# An antibody Fv against the helices and strands of an ABM domain

The surface that this binder covered on its target, an ABM domain-containing protein, was made of helices and a neighbouring patch of strands. We will follow an antibody Fv across that surface, comparing each trial with the baseline, the best design up to that point. None of these binders was made or assayed; structures and outcomes alike were computed.

Target sequence: MISFTVRMRFATEDRAEIRSILQNLGAASRQEPGCGNYVAHTVESDPDTVVIYEQYRDAEALEAHRSSPHFEQWATNGLYRKMRERSLETLQEIV

Starting Fv: VH: QVQLVQSGAEVKKPGASVKVSCKASGYTFTSYFIHWVRQAPGQGLEWMGYISPSNGNTKYNEKFKGKATMTSDTSASTAYMELSSLRSDDTAVYYCARARYFEFSFAYWGQGTTVTVSS VL: DIVMTQSPSTLSASVGDRVTITCKASQSYGDHLAWYQQKPGKAPKLLISDASILQSGVPSRFSGSGSGTEFTLTISSLQPDDFATYFCQQAVAFPHTFGQGTKLEIK

Backbone model:
């Protein structure tokens, strides 16, 4: 299992659009055979920041996710065109 | 460690075909796509497509559809790319490559296979 | 297709110089730009991922920056080992595309 978080910041005026994008991306991503979890959050102390917890079976599943039509629509043509900052943190599963 | 070892140089006549191999080691072969990249003499790099060894799915750059066929043999941990109906402008170095786990980039490359098409 | 355009195509410089290579994308695709170094007869070597993340074993004189459609690779003090061809790449949109390359030559 591959687990990580992605943290991104956006303009305040984009909050509603980013919420809608993440709802669509999350719904589609959870339907992927290799996706274990996909949960997007806003940060309460900084609502312009989102944190996405993602989990995939293996690297092939992650590459398949990044090659999907919903990734192109919502990530490539949505989030990535609007983000101001992005960071990723890899996780080691405890439970 | 992760290695991609390709088959040796090939000299072919126009109209022939060639099959380039890329043997993977140091990781679970079915856990990563294998990408193919072309470099014509004195020119830049062109992404040709990928294969998923776990299920055989492929994606081709439209420029190479009908020219290239990508396959794999999981029991041999080897990816293949066949080029058909060779022409002189198919003369190039062909690389296999693999991403590192989290990146939109190719961290691992085969040594390259030179294919020369001449009469 | 997203066209990646590098400038300059050829750059002549001396050991110790600071050099900058620019890569421009024909449209925004995200900030996942990679930089590669290639020496004659060798496969490309990944230097930088995600526009600015230096790969393990790559000297700290290499750095990357940029966002949107414009990205730069900077070498702060050229060494003899740095004379090579450099390529940028996006591998987010399909087809994946490379810049045409920048040849860095000794003057």

The prefixes H: and L: mark the binder's heavy and light chains, and residues without a prefix belong to the target. Numbering runs sequentially along each chain and follows no antibody scheme.

## Contacts from both chains

Trial 1 combined H:Tyr50Val with L:Asp31Leu, and the predicted verdict was strongly destabilizing for binding. In the starting design, H:Tyr50 of CDR-H2 rested on the helical Ser67, and L:Asp31 of CDR-L1 lay against Met83 in a loop. The variant could not be placed reliably on the target, so we cannot tell whether losing the ring or the charge mattered more.

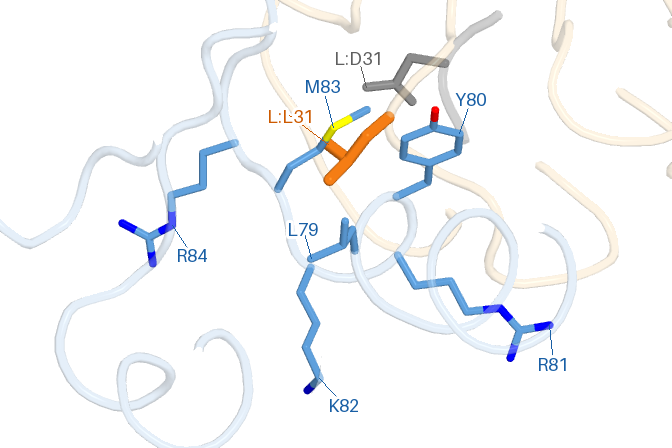
L:Asp31Leu is shown near Tyr80, Arg81 and Met83, with the old side chain gray, the new one orange and the target's residues blue. In every panel, a dashed line is a polar contact in that particular model; the discussion ignores those that don't recur across predictions.

In trial 2, the H:Ser52Asn and L:His32Leu variant showed much poorer predicted binding. H:Ser52 had donated a hydrogen bond to Glu60, while L:His32 had leaned on Arg86 in a strand. A longer amide may have fitted badly where the hydroxyl sat, or leucine may have suited the charged arginine poorly, but no dependable structure emerged to settle it.

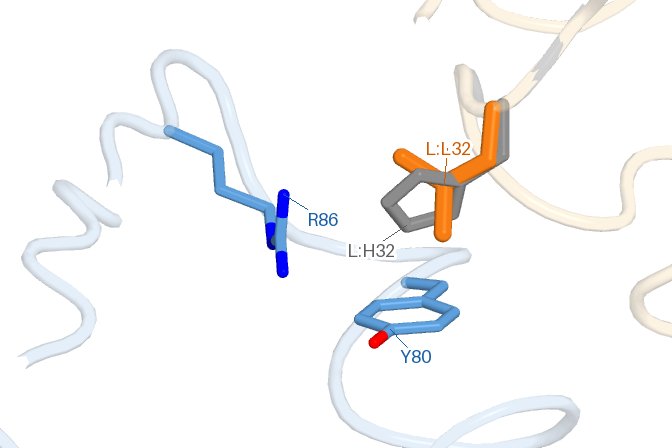
L:His32Leu is overlaid on the baseline pose beside Tyr80 and Arg86.

Carrying H:Tyr101Trp and L:Val92Glu in trial 3, the binder formed a modelled interaction far weaker than the baseline's. H:Tyr101 of CDR-H3 had touched Ile2, and L:Val92 of CDR-L3 had sat against Thr76 and Tyr80. The new contacts were uncertain, although crowding by tryptophan and burial of a charge were both plausible costs.

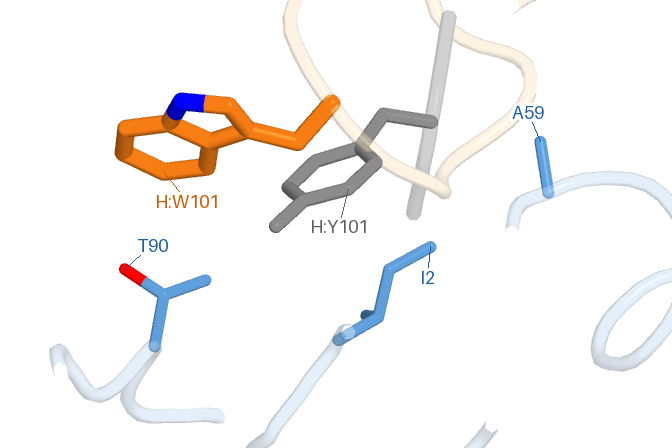
H:Tyr101Trp appears with Ile2, Ala59 and Thr90.

## Aromatic residues at the centre and rim

Trial 4 made the single replacement H:Phe33Tyr, which was predicted to underperform the baseline. This CDR-H1 phenylalanine had lain along the helix over Glu60, Glu63 and Ala64, with a backbone hydrogen bond to Glu63. Tyrosine added only a hydroxyl, and with the variant's placement unsure, the contacts did not explain the loss.

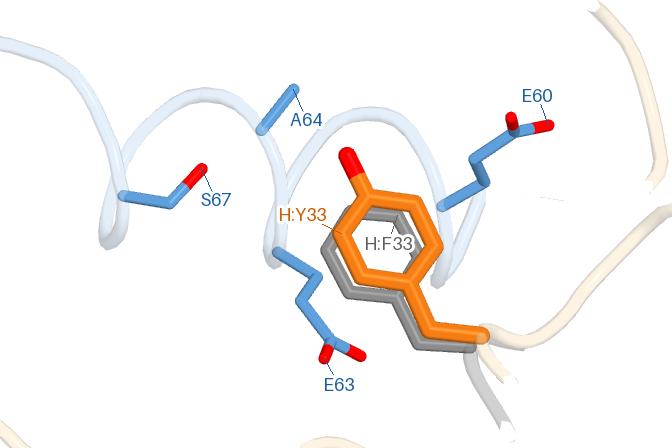
H:Phe33Tyr is drawn beside Glu60, Glu63, Ala64 and Ser67.

In trial 5, the computed affinity of the L:Tyr29Leu variant came out far behind the baseline. The tyrosine had only grazed Tyr80, which hardly accounted for so large an effect, and the variant had no trustworthy pose. Perhaps the ring helped to hold CDR-L1 in shape.

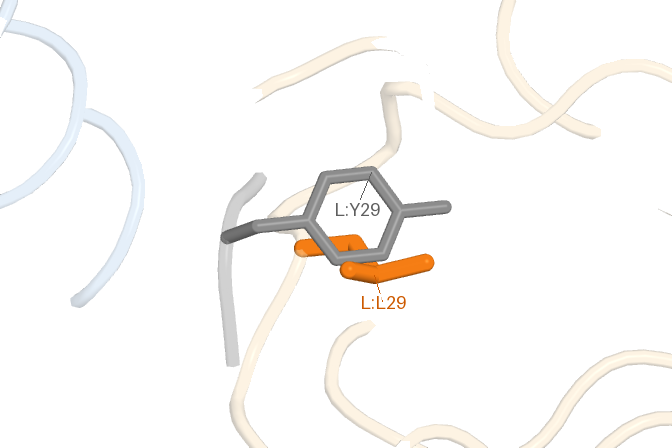
L:Tyr29Leu is overlaid on the baseline pose, with no target residue near enough to draw.

Trial 6 paired H:Tyr101Gly with H:Phe102Met, a change predicted to be severely destabilizing for binding. Both rings had touched Ile2. H:Phe102 had also reached Phe4, Leu62, Leu88 and Thr90, a largely hydrophobic patch where strands met helix, and made a backbone hydrogen bond to Arg66. The new arrangement was unresolved, but removing both rings probably cost packing, and glycine may have loosened the loop.

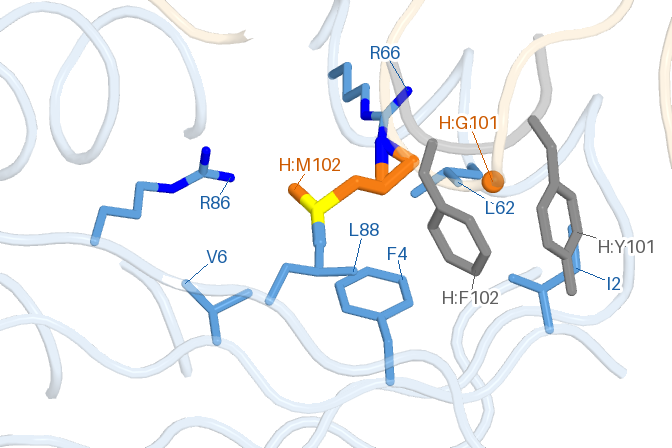
H:Tyr101Gly and H:Phe102Met are shown among Ile2, Phe4, Leu62, Arg66 and Leu88.

The H:Phe33Met variant of trial 7 showed far poorer modelled binding. Methionine kept the hydrophobic character of the position, though its contacts could not be assigned. Since it fared worse than tyrosine had, we can infer that the helix surface from Glu60 to Ala64 suited a flat ring better than a flexible chain.

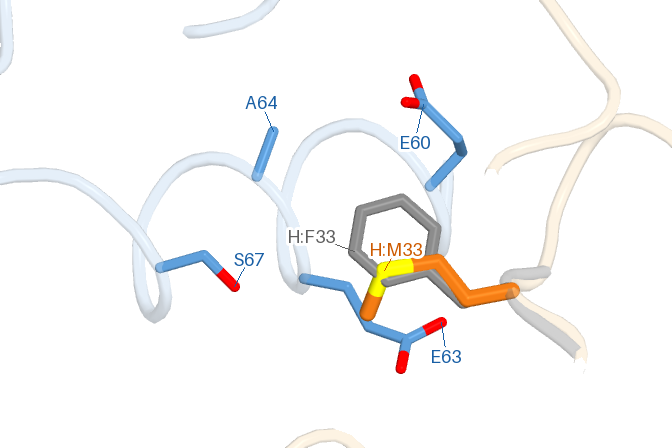
H:Phe33Met is overlaid on the baseline pose next to Glu60, Glu63, Ala64 and Ser67.

With H:Phe33Tyr and H:Ser54Phe in trial 8, the binder was expected to hold the target much more weakly than the baseline did. Both original residues had rested against Glu60, and no convincing pose showed where their replacements went. The drop exceeded that for H:Phe33Tyr alone, suggesting that a bulky nonpolar ring at H:54 sat poorly by this acidic surface.

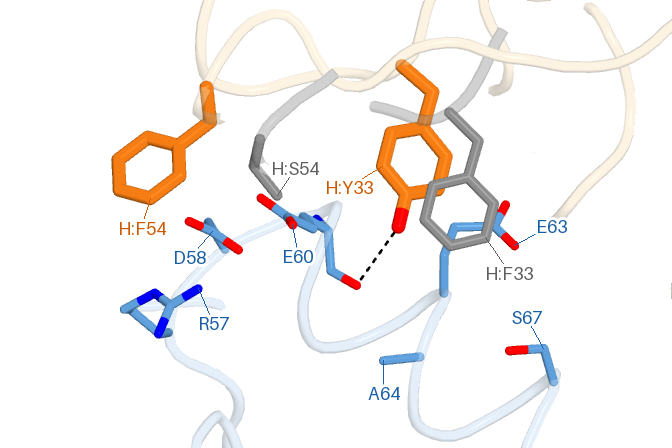
H:Phe33Tyr and H:Ser54Phe appear with Arg57, Asp58, Glu60 and Glu63.

Trial 9 brought together H:Ser31Tyr and H:Phe102Leu, and the pair underperformed the baseline in the prediction. H:Ser31 had shared a backbone-to-backbone hydrogen bond with Glu60, and H:Phe102 had covered the hydrophobic patch. Leucine may have filled that patch less fully, or tyrosine may have crowded the helix; the modelled complex was too uncertain to say. The starting design remained the baseline.

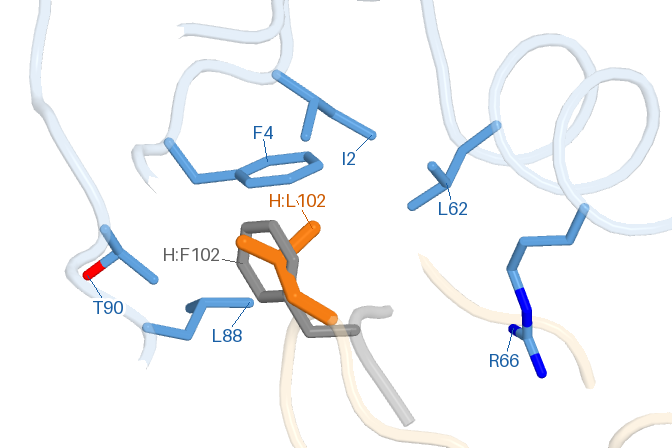
H:Phe102Leu is drawn among Ile2, Phe4, Leu62, Arg66, Leu88 and Thr90.

## The stretch from Asp58 to Glu63

Trial 10 introduced H:Ser54Lys and H:Tyr101Leu, and the predicted affinity came out far ahead of the baseline. Lysine kept the serine's contact with Glu60 and added a salt bridge to Asp58, despite the like charge of Arg57 nearby. Leucine still touched Ile2 and now reached Ala59. Elsewhere, L:Asp31 gained a salt bridge to Arg86, and H:His35 lost its hydrogen bond to Glu63. Charge pairing and a better nonpolar fit could each have contributed, and both replacements were carried forward.

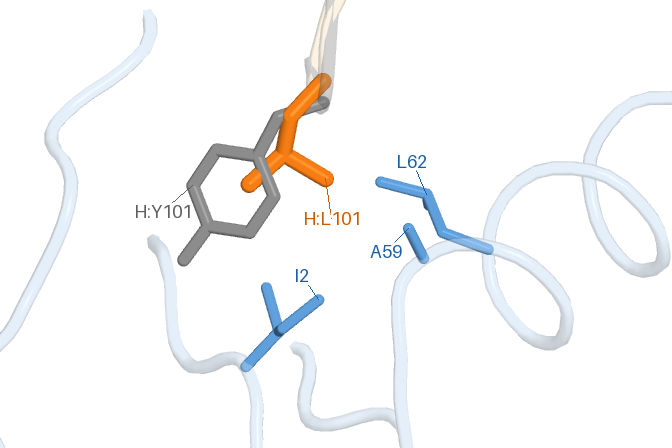
H:Tyr101Leu is shown with Ile2, Ala59 and Leu62.

For H:Ala99Arg in trial 11, the computed verdict was stabilizing for binding. The short CDR-H3 alanine had scarcely reached Glu63, whereas arginine formed a salt bridge with it, apparently supplying both the length and the charge to span the gap. The hydrogen bond from H:His35 to Glu63 returned, while the bridge between L:Asp31 and Arg86 disappeared. This variant became the baseline.

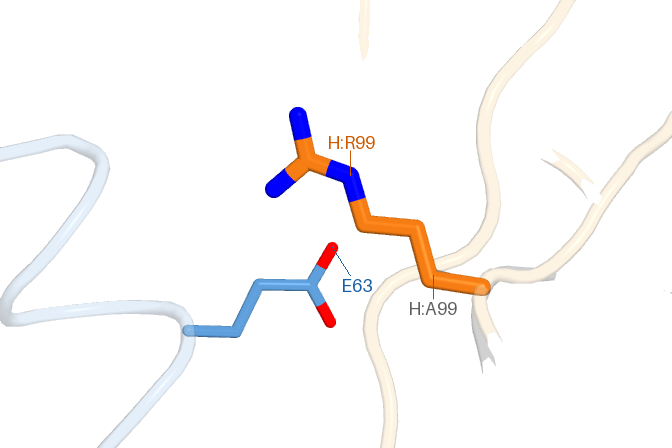
H:Ala99Arg is drawn beside Glu63.

In trial 12, the H:Phe33Val and H:Lys54Ser variant showed much poorer predicted binding. Valine merely brushed Glu63 where the ring had covered the helix. Serine touched and hydrogen-bonded to Glu60 but gave up the bridge to Asp58. The hydrogen bonds made by H:His35, H:Ser52 and the H:Phe102 backbone also vanished, and H:Arg99 came close to the like charge of Arg66. Together, the replacements seemed to unsettle the wider interface.

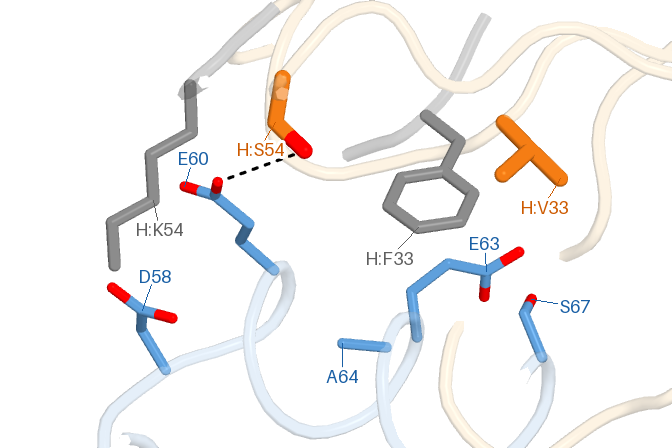
H:Phe33Val and H:Lys54Ser appear with Asp58, Glu60, Glu63 and Ala64.

Carrying H:His35Lys and L:Tyr29Phe in trial 13, the binder formed a stronger modelled interaction than the baseline. Lysine turned the histidine's hydrogen bond with Glu63 into a salt bridge, joining H:Arg99 at that carboxylate. L:Phe29 kept a ring and a faint contact with Tyr80, though no longer with Thr76, and L:Asp31 regained its bridge to Arg86. The added charge was a tempting explanation, but neither replacement was tried alone. Both entered the baseline.

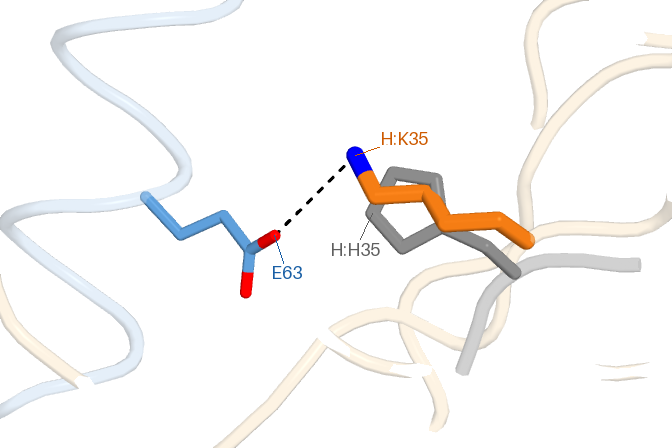
H:His35Lys is shown next to Glu63.

## Around Glu60

Trial 14 combined H:Ser31Trp with H:Ser52Tyr, and the pair was predicted to underperform the baseline by a wide margin. Tryptophan spread over Asp58, Ala59 and Glu60 but lacked the serine's backbone hydrogen bond. Tyrosine lay against Glu60 and kept a hydrogen bond to it. Although H:Leu101 now reached Leu62, H:Phe33 lost Glu60 and Ala64, H:Lys35 lost its salt bridge, and H:Arg99 pressed against the positive Arg66. The large rings apparently made their own contacts at their neighbours' expense.

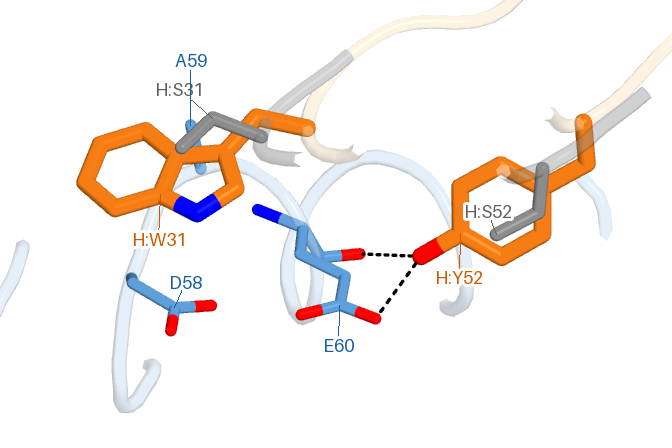
H:Ser31Trp and H:Ser52Tyr are drawn with Asp58, Ala59 and Glu60.

In trial 15, the computed affinity of the H:Lys54Asn variant came out behind the baseline. By then the lysine was bridging to both Asp58 and Glu60. Asparagine still rested on Glu60 but made neither bridge. Because this replacement came alone, it supported the value of a long, positive side chain here.

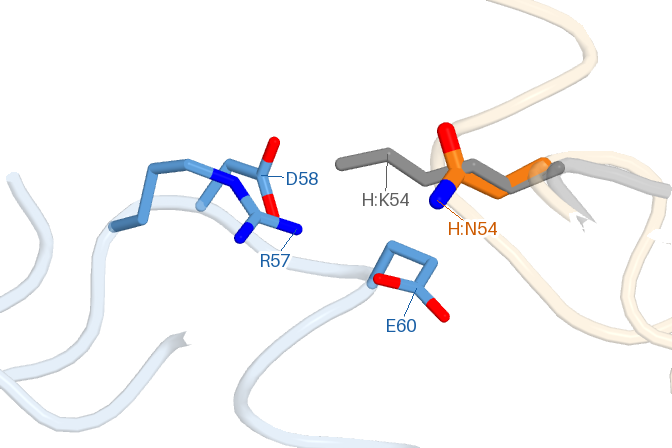
H:Lys54Asn appears beside Arg57, Asp58 and Glu60.

Trial 16 applied H:Phe33Tyr to the current baseline, and the predicted verdict was roughly neutral for binding. Tyrosine kept the packing and backbone hydrogen bond at Glu63, but not the contacts with Glu60 and Ala64. The H:Lys35 salt bridge and H:Ser52 hydrogen bond were lost too, so the contacts did not explain the tie. The same replacement had hurt in trial 4, suggesting that its cost depended on the surrounding residues. The baseline kept phenylalanine.

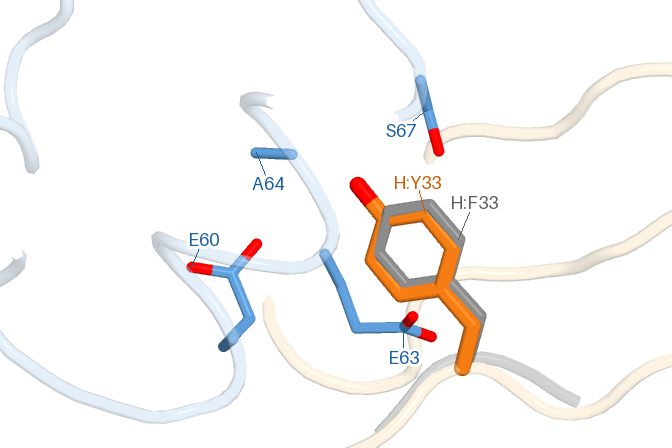
H:Phe33Tyr is shown with Glu60, Glu63, Ala64 and Ser67.

## The whole interface

The best design came from trial 13 and was predicted to bind far better than the start, with a confidently modelled interface. It carried H:His35Lys, H:Ser54Lys, H:Ala99Arg, H:Tyr101Leu and L:Tyr29Phe.

Final Fv: VH: QVQLVQSGAEVKKPGASVKVSCKASGYTFTSYFIKWVRQAPGQGLEWMGYISPKNGNTKYNEKFKGKATMTSDTSASTAYMELSSLRSDDTAVYYCARRRLFEFSFAYWGQGTTVTVSS VL: DIVMTQSPSTLSASVGDRVTITCKASQSFGDHLAWYQQKPGKAPKLLISDASILQSGVPSRFSGSGSGTEFTLTISSLQPDDFATYFCQQAVAFPHTFGQGTKLEIK

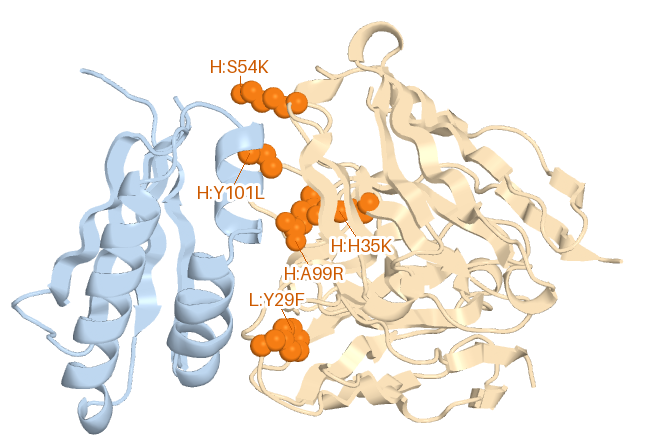
The whole final complex is shown with the target pale blue, the binder pale orange and the side chains that differ from the start as orange spheres.

So what did this target want from a binder? The predictions favored long, positive side chains facing its acidic stretch: lysine at H:54 for Asp58 and Glu60, and arginine at H:99, probably helped by lysine at H:35, for Glu63. They also favored an aromatic ring at H:33 along the helix. On the hydrophobic patch, the preferred design had leucine at H:101 and phenylalanine at H:102, though neither position was varied alone.

Around that core, the same design kept small serines at H:31 and H:52 beside Glu60, and rings at H:50, H:104 and L:94 against Arg66, Ser67 and Phe71. Its light chain met Arg86 with L:Asp31 and L:Asp50, and covered Tyr80 with L:His32 and L:Val92.

The predictions argued against removing the ring at H:33 or L:29, or the charge at H:54. On the less direct evidence of paired replacements, they also disfavored bulky aromatics at H:31, H:52 and H:54, and giving up the H:Phe102 ring where strands met helix.